The binder covered a largely helical surface of the Tn916 excisionase from Streptococcus agalactiae serotype V, where a hydrophobic patch ran toward the end of the chain with charged and polar residues along its edge.

Target sequence: MKQTDIPIWERYTLTIEEASKYFRIGENKLRRLAEENKNANWLIMNGNRIQIKRKQFEKIIDTLDAI

Starting minibinder, 94 residues: SELEARIWEIAFDMLFPQNPDKFEALLRELVRLAKEHPRYRRRIISLSRRAMKHNVSVWESQAAESKSKKEKKRLLRFAKELRRRANRLLRQLQ

Folding the sequences together gives this model.
């Protein structure tokens, strides 16, 4: 499956740039969070690239909106 | 509003603390804002409790899956200290 053919809101993983656009969080902040949380279930380290699991990161952010 | 955005930014950062000291520092700022702006007190309490429960759950789950006795002990201590410190600070708003 080619991720570039799937809309960002339907992709399983997002690059830092894509996640920055989708979640409206700065790229540098996302890189810092990833470096500080390398074993988090919302991350996949693909060689030299950081990928964010879209749905898992959405669930974390939803913690703040659950009320 | 700028205040609401600031509150959200602090609460967001509270989902990713490396340790209880960092969580507590962020929570102290939210508690200060709640005292200065009573209309946000209930929302700040709610956001803070959810962030605390989230981190406790994450650290306890990581501890359960850890194969290192040293790391397991550290993570369980983090969860215990976070819960204790968060509850202490939030009592100031009740």
């Amino acid at each position: 499956m080619k991720q570039t053919d799937i809309p960002i809101w339907e992709r399983y993983t997002l690059t830092i740039e894509e996640a920055s656009k989708y979640f409206r969080i700065g790229e540098n902040k996302l890189r810092r969070l990833a470096e500080e949380n390398k074993n988090a279930n919302w991350l996949i380290m693909n060689g030299n690239r950081i990928q964010i699991k879209r749905k898992q990161f959405e669930k974390i952010i939803d913690t703040l909106d659950a009320i | 509003s700028e205040l609401e955005a600031r509150i959200w930014e602090i609460a967001f950062d509270m989902l990713f603390p490396q340790n209880p000291d960092k969580f507590e520092a962020l929570l102290r700022e939210l508690v200060r804002l709640a005292k200065e702006h009573p209309r946000y007190r209930r929302r700040i309490i709610s956001l803070s409790r959810r962030a605390m429960k989230h981190n406790v759950s994450v650290w306890e789950s990581q501890a359960a899956e850890s194969k290192s006795k040293k790391e397991k002990k550290r993570l369980l201590r983090f969860a215990k200290e976070l819960r204790r410190r968060a509850n202490r600070l939030l009592r100031q708003l009740q």

On the target, the patch included I25, L33, W42, F57, I60, I61 and L64, and the edge included K29, R32 and E36. All structures and effects on binding reported here were computed, not measured.

## Mutant 1: position 92

The first mutation was Q to K at position 92, in the binder's fourth helix, where the glutamine had no stable contact with the target. Engineered into the starting design, it was predicted to preserve binding.

The lysine made no lasting contact either. Binder Q18 and R50 gained hydrogen bonds to the backbone of target E36 and D65, respectively, without evident benefit. The starting design remained the running best.

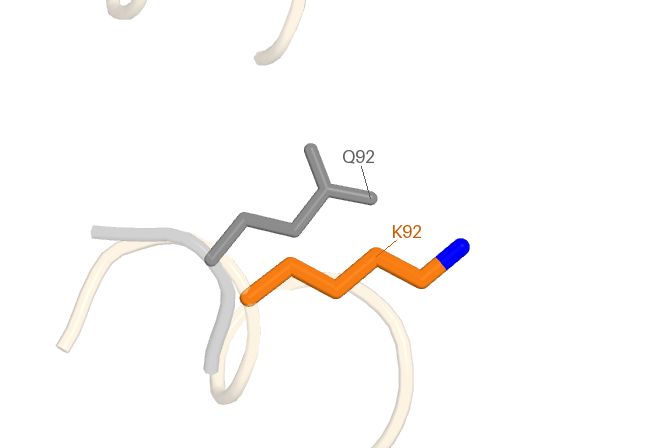
Q to K at position 92, with the old side chain gray and the new one orange; target residues, blue in these close-ups, were too distant to draw here. The close-ups each come from a single predicted structure, whose polar contacts are dashed; the discussion ignores those that don't recur across predictions.

## Mutant 2: positions 15 and 47

This mutant combined L to A at position 15, in the first helix, with L to M at position 47, in the third. L15 had rested against target I60, T63 and L64, and L47 against L64. My read of the prediction: probably a large loss in affinity.

The binder could no longer be placed reliably on the target, and the pair was dropped. Shrinking L15 plausibly removed important hydrophobic packing, though this mutant could not separate the two mutations.

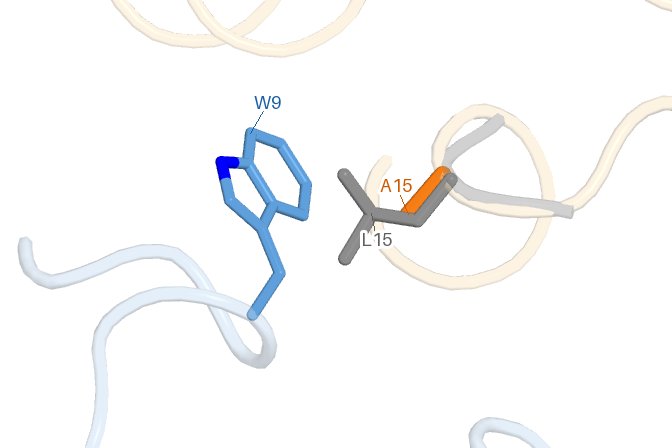
L to A at position 15, with the old binder laid onto the new pose and target W9 drawn.

## Mutant 3: position 46

S to L at position 46 replaced a third-helix serine that had no regular partner on the target. The computed verdict: no real change in binding.

The leucine reached target A66. Elsewhere, binder R50 and H54 picked up target D65 and T63, while F12 lost target I61 and R50 lost I67. Gains and losses may have cancelled, and the serine stayed.

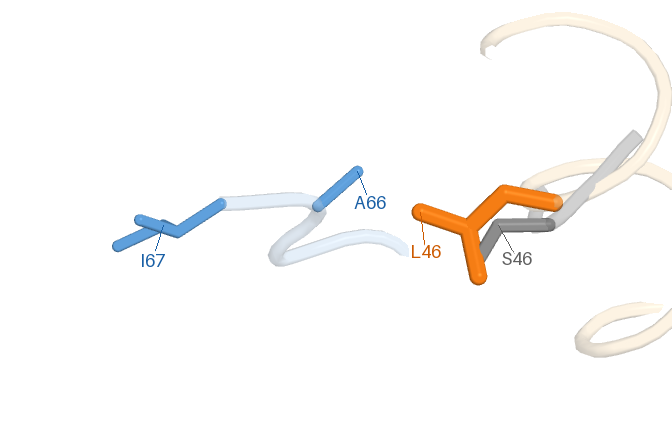
S to L at position 46, with target A66 and I67.

## Mutant 4: positions 11 and 50

A to Y at position 11, in the first helix, came with R to I at position 50, in the third. A11 had sat against target L64, and R50 against A66 and I67. Built into the running best, the mutations were predicted to loosen binding greatly.

No trustworthy bound arrangement emerged, and neither was kept. Tyrosine may have been too bulky for the alanine's space, but the branched isoleucine could also have contributed.

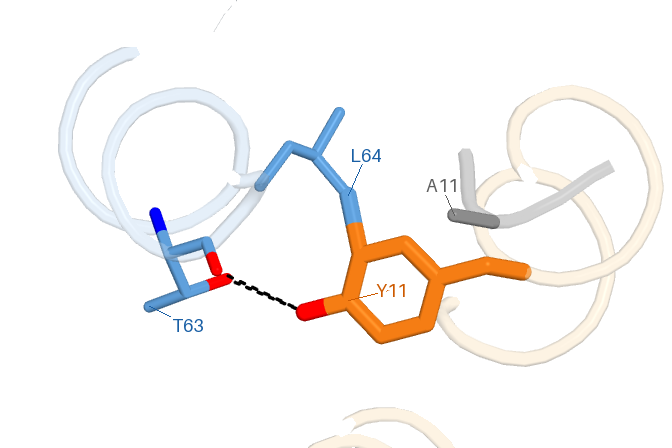
A to Y at position 11, with target T63 and L64.

## Mutant 5: positions 47 and 86

L to M at position 47 was paired with A to V at position 86. L47 had touched target L64, while A86, in the fourth helix, had no persistent target contact. My read on this pair: probably a gain in predicted affinity.

M47 still lay against L64, V86 stayed off the interface, and binder R50 lost target I67. Flexible methionine may have fitted better, or valine may have helped the binder's own packing, but neither was isolated. Both entered the running best. That M47 was tolerated here pointed to A15 as the likelier problem in mutant 2.

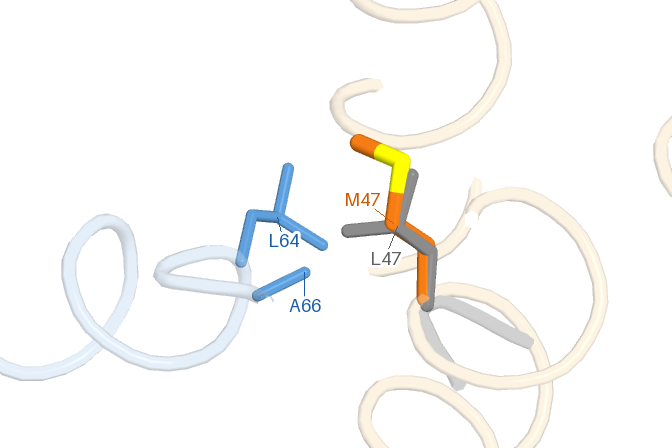
L to M at position 47, with target L64 and A66.

## Mutant 6: positions 13 and 53

The mutations were D to E at position 13 and K to E at position 53. D13, in the first helix, had formed a salt bridge with target K29; K53, in the third, had no consistent target partner. The modelled result: a slightly better binder.

E13 bridged to both K29 and R32, probably because glutamate's extra methylene extended its reach. E53 made no stable contact, although its reversed charge might have mattered. Both mutations were carried forward.

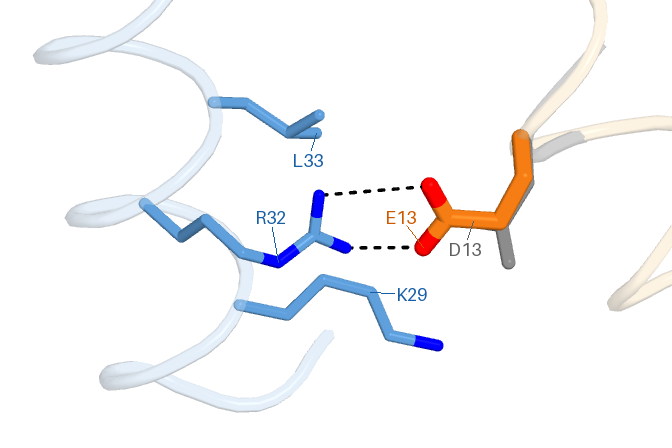
D to E at position 13, with target K29, R32 and L33.

## Mutant 7: positions 11 and 12

A to Y at position 11 was combined with F to L at position 12. In the first helix, A11 had touched target L64, and F12 had nestled among I25, K29, L33 and I61. Introduced into the running best, the pair sharply weakened predicted binding.

The binder's placement became uncertain, and both were discarded. Both mutants carrying Y11 had fared badly, which suggested crowding near target L64. However, leucine also offered less surface than the phenylalanine ring, so the blame could not be assigned.

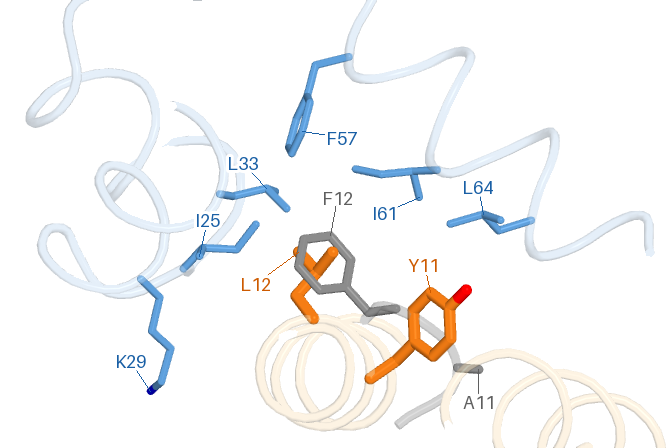
F to L at position 12 and A to Y at position 11, with target I25, K29, L33, F57, I61 and L64.

## Mutant 8: position 55

N to R at position 55 changed a third-helix residue with no sustained target contact. My read of the computation: probably a gain in affinity.

The arginine also lacked a regular target partner, so the contacts did not explain the gain. Arginine generally suits helices better than asparagine and may have steadied this one. R55 joined the running best.

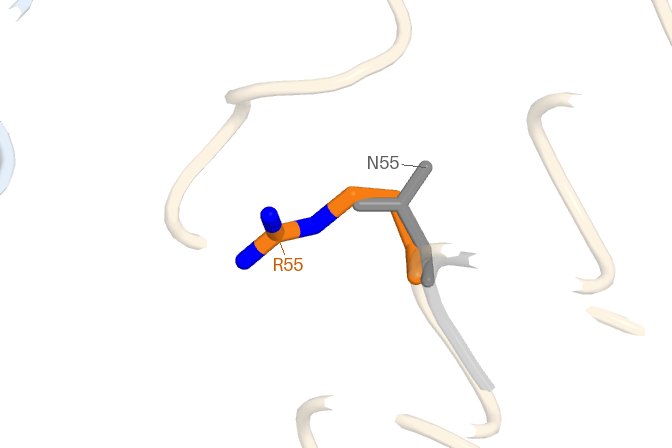
N to R at position 55, with no target residue near enough to draw.

## Mutant 9: positions 8 and 51

W to Y at position 8, in the first helix, accompanied A to Q at position 51, in the third. In the running best, W8 only grazed target I61 and L64, and A51 only brushed T63. The prediction for the pair: a much worse binder.

Y8 settled against target L64 and I67, while Q51 made glancing contact with T63 and L64. Although other contacts formed, binder A11 lost target L64, F12 lost F57, and E13 lost its salt bridge to K29. Either mutation may have nudged the first helix out of position, and neither was retained.

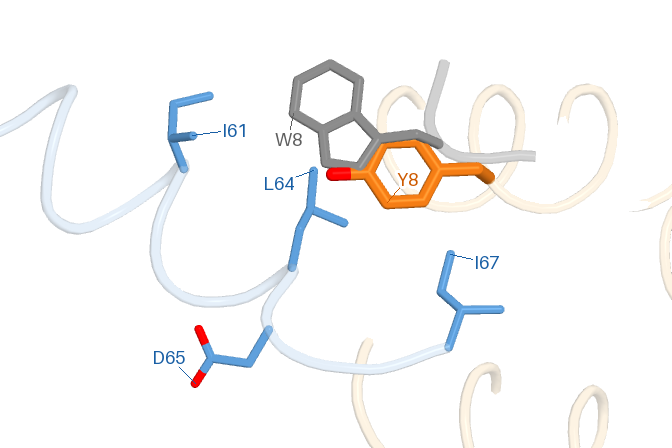
W to Y at position 8, with target I61, L64, D65 and I67.

## Mutant 10: positions 15 and 54

L to Y at position 15 was tried with H to E at position 54. L15 had covered target I60, T63 and L64, and H54, in the third helix, had leaned on I60. Engineered into the running best, these mutations were expected to loosen binding severely.

Y15 kept the leucine's partners, but E54 held none. Binder A11 and M47 lost target L64, while E4 and I7 reached target I67. The larger ring may have displaced its neighbours, and a carboxylate probably suited hydrophobic I60 poorly. The pair was set aside.

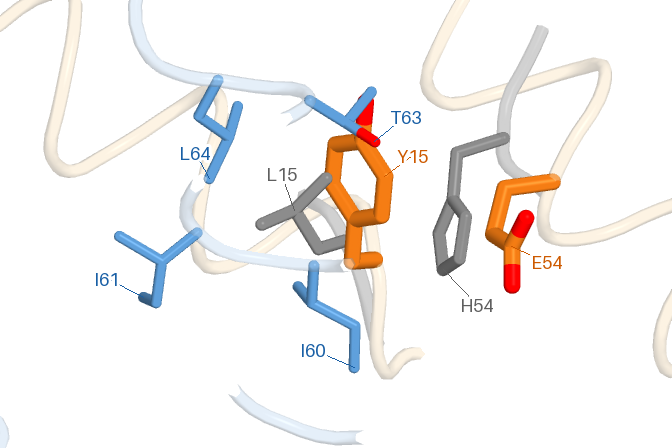
L to Y at position 15 and H to E at position 54, with target I60, I61, T63 and L64.

## Mutant 11: position 50

R to K at position 50 exchanged the arginine lying against target T63 and A66 for another long, positive side chain. My read on the modelled affinity: probably no real difference.

K50 kept those partners, added target I67 and hydrogen-bonded to the backbone of A66, while binder F12 lost target K29. Extra contact at the target's tail seemed to be worth little, and R50 stayed.

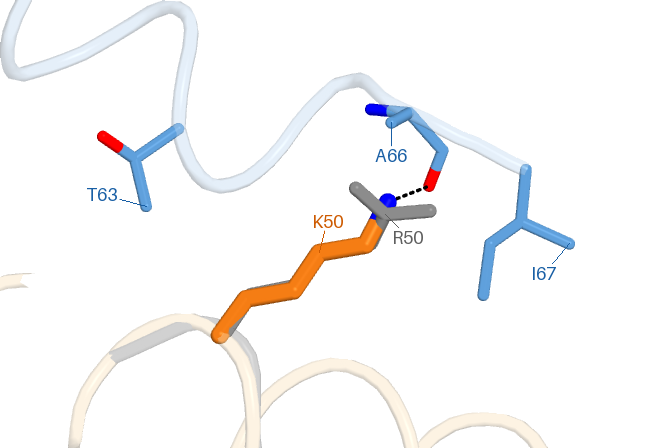
R to K at position 50, with target T63, A66 and I67.

## Mutant 12: position 50

R to S at position 50 put a short, neutral residue where arginine had met target T63 and A66. The predicted effect: essentially no change in binding.

S50 hydrogen-bonded to the backbone of target T63, and binder S46 to that of A66, while L15 lost target T63 and F16 lost I60. With lysine and serine both tolerated, neither length nor charge appeared essential here. The running best was unchanged.

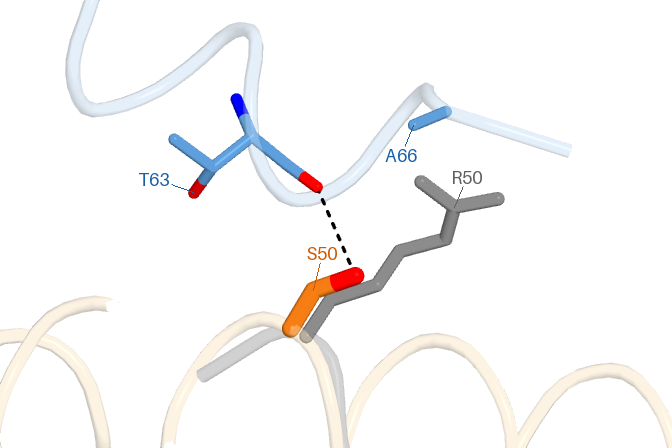
R to S at position 50, with target T63 and A66.

## Mutant 13: position 54

H to F at position 54 replaced the histidine resting on target I60. Placed in the running best, the mutation was predicted to loosen binding.

F54 still touched I60. Binder R50 gained target I67 and F12 lost K29, but similar shifts had been harmless in mutant 11, so the contacts gave no clear explanation. Histidine's smaller, polar ring may have suited this site better than phenylalanine or the earlier glutamate. H54 was kept.

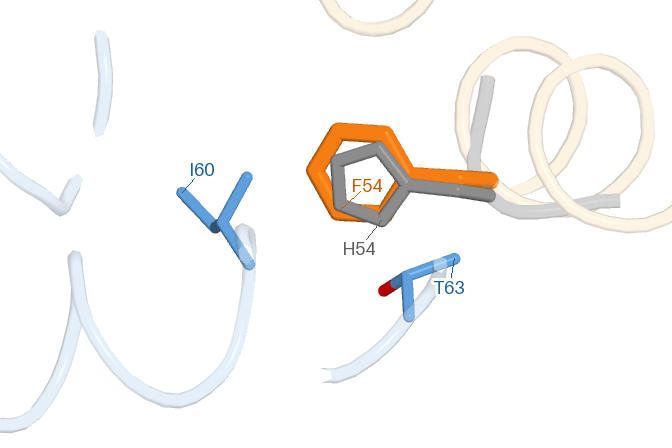
H to F at position 54, with target I60 and T63.

## Mutant 14: position 77

R to E at position 77 reversed a charge in the fourth helix, where the arginine had no dependable target contact. My read of this prediction: probably no real difference in affinity.

E77 likewise stayed away from the target, which probably explained the tolerance. Binder R50 shifted from target A66 toward L64 and D65. The mutation was not adopted.

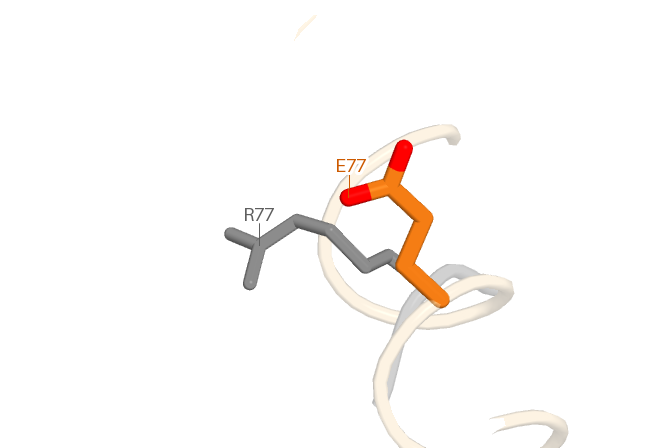
R to E at position 77, with no target residue close enough to show.

## Mutant 15: position 16

F to Y at position 16 added a hydroxyl to a ring in the loop after the first helix. F16 had nested among target L33, W42, F57 and I60, with a backbone hydrogen bond to N37. The computed verdict: a far worse binder.

No reliable complex was obtained, and the mutation was rejected. The likely reason was that the hydrophobic pocket offered the hydroxyl too little room or no hydrogen-bonding partner to replace water.

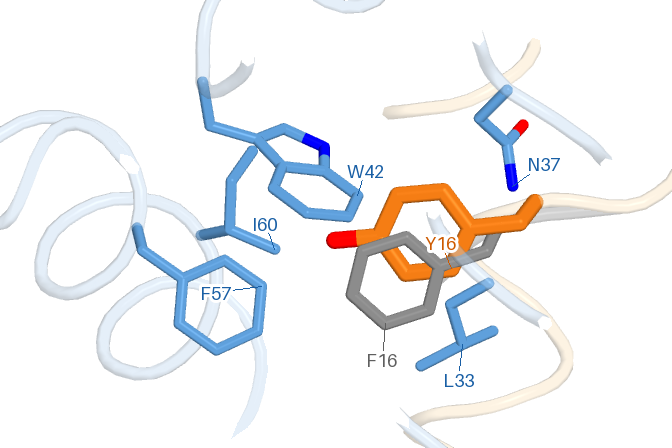
F to Y at position 16, with target L33, N37, W42, F57 and I60.

## The design and its target

The best design overall was mutant 8: SELEARIWEIAFEMLFPQNPDKFEALLRELVRLAKEHPRYRRRIISMSRRAMEHRVSVWESQAAESKSKKEKKRLLRFAKELRRRVNRLLRQLQ

It carried D to E at position 13, L to M at 47, K to E at 53, N to R at 55 and A to V at 86. It was predicted to bind far better than the starting design, with moderate confidence in the modelled interface.

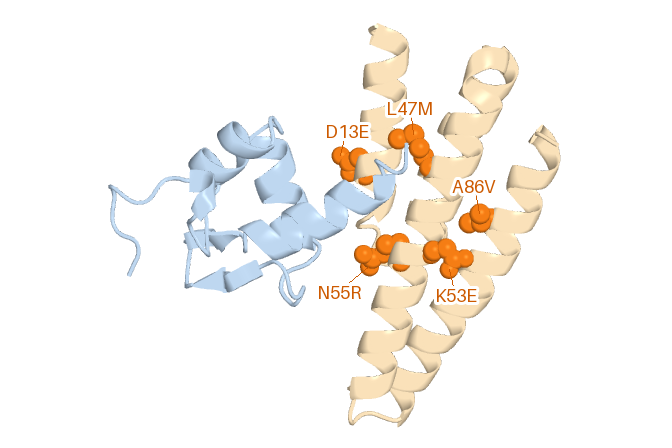
The whole final complex, with the target pale blue, the binder pale orange and the side chains that differed from the start as orange spheres.

The predictions favored a binder that covered the target's hydrophobic patch with phenylalanines at positions 12 and 16 and leucine at 15, with a small alanine at 11 and methionine at 47 against target L64. At the edge, they favored histidine at 54 on target I60 and, more tentatively, glutamate at 13 reaching target K29 and R32. Binder Q18 met target E36 but was never varied. Position 50 accepted arginine, lysine or serine, and arginine at 55 helped without a stable target contact.

The clearest things to avoid were tyrosine at binder position 16 and, less severely, phenylalanine at 54. The predictions also disfavored mutants with tyrosine at 8 or 11, leucine at 12, alanine or tyrosine at 15, isoleucine at 50, glutamine at 51 or glutamate at 54, although these, like E13 and M47, were tested only in pairs. Overall, they favored preserving the close hydrophobic fit over adding contacts at the target's tail.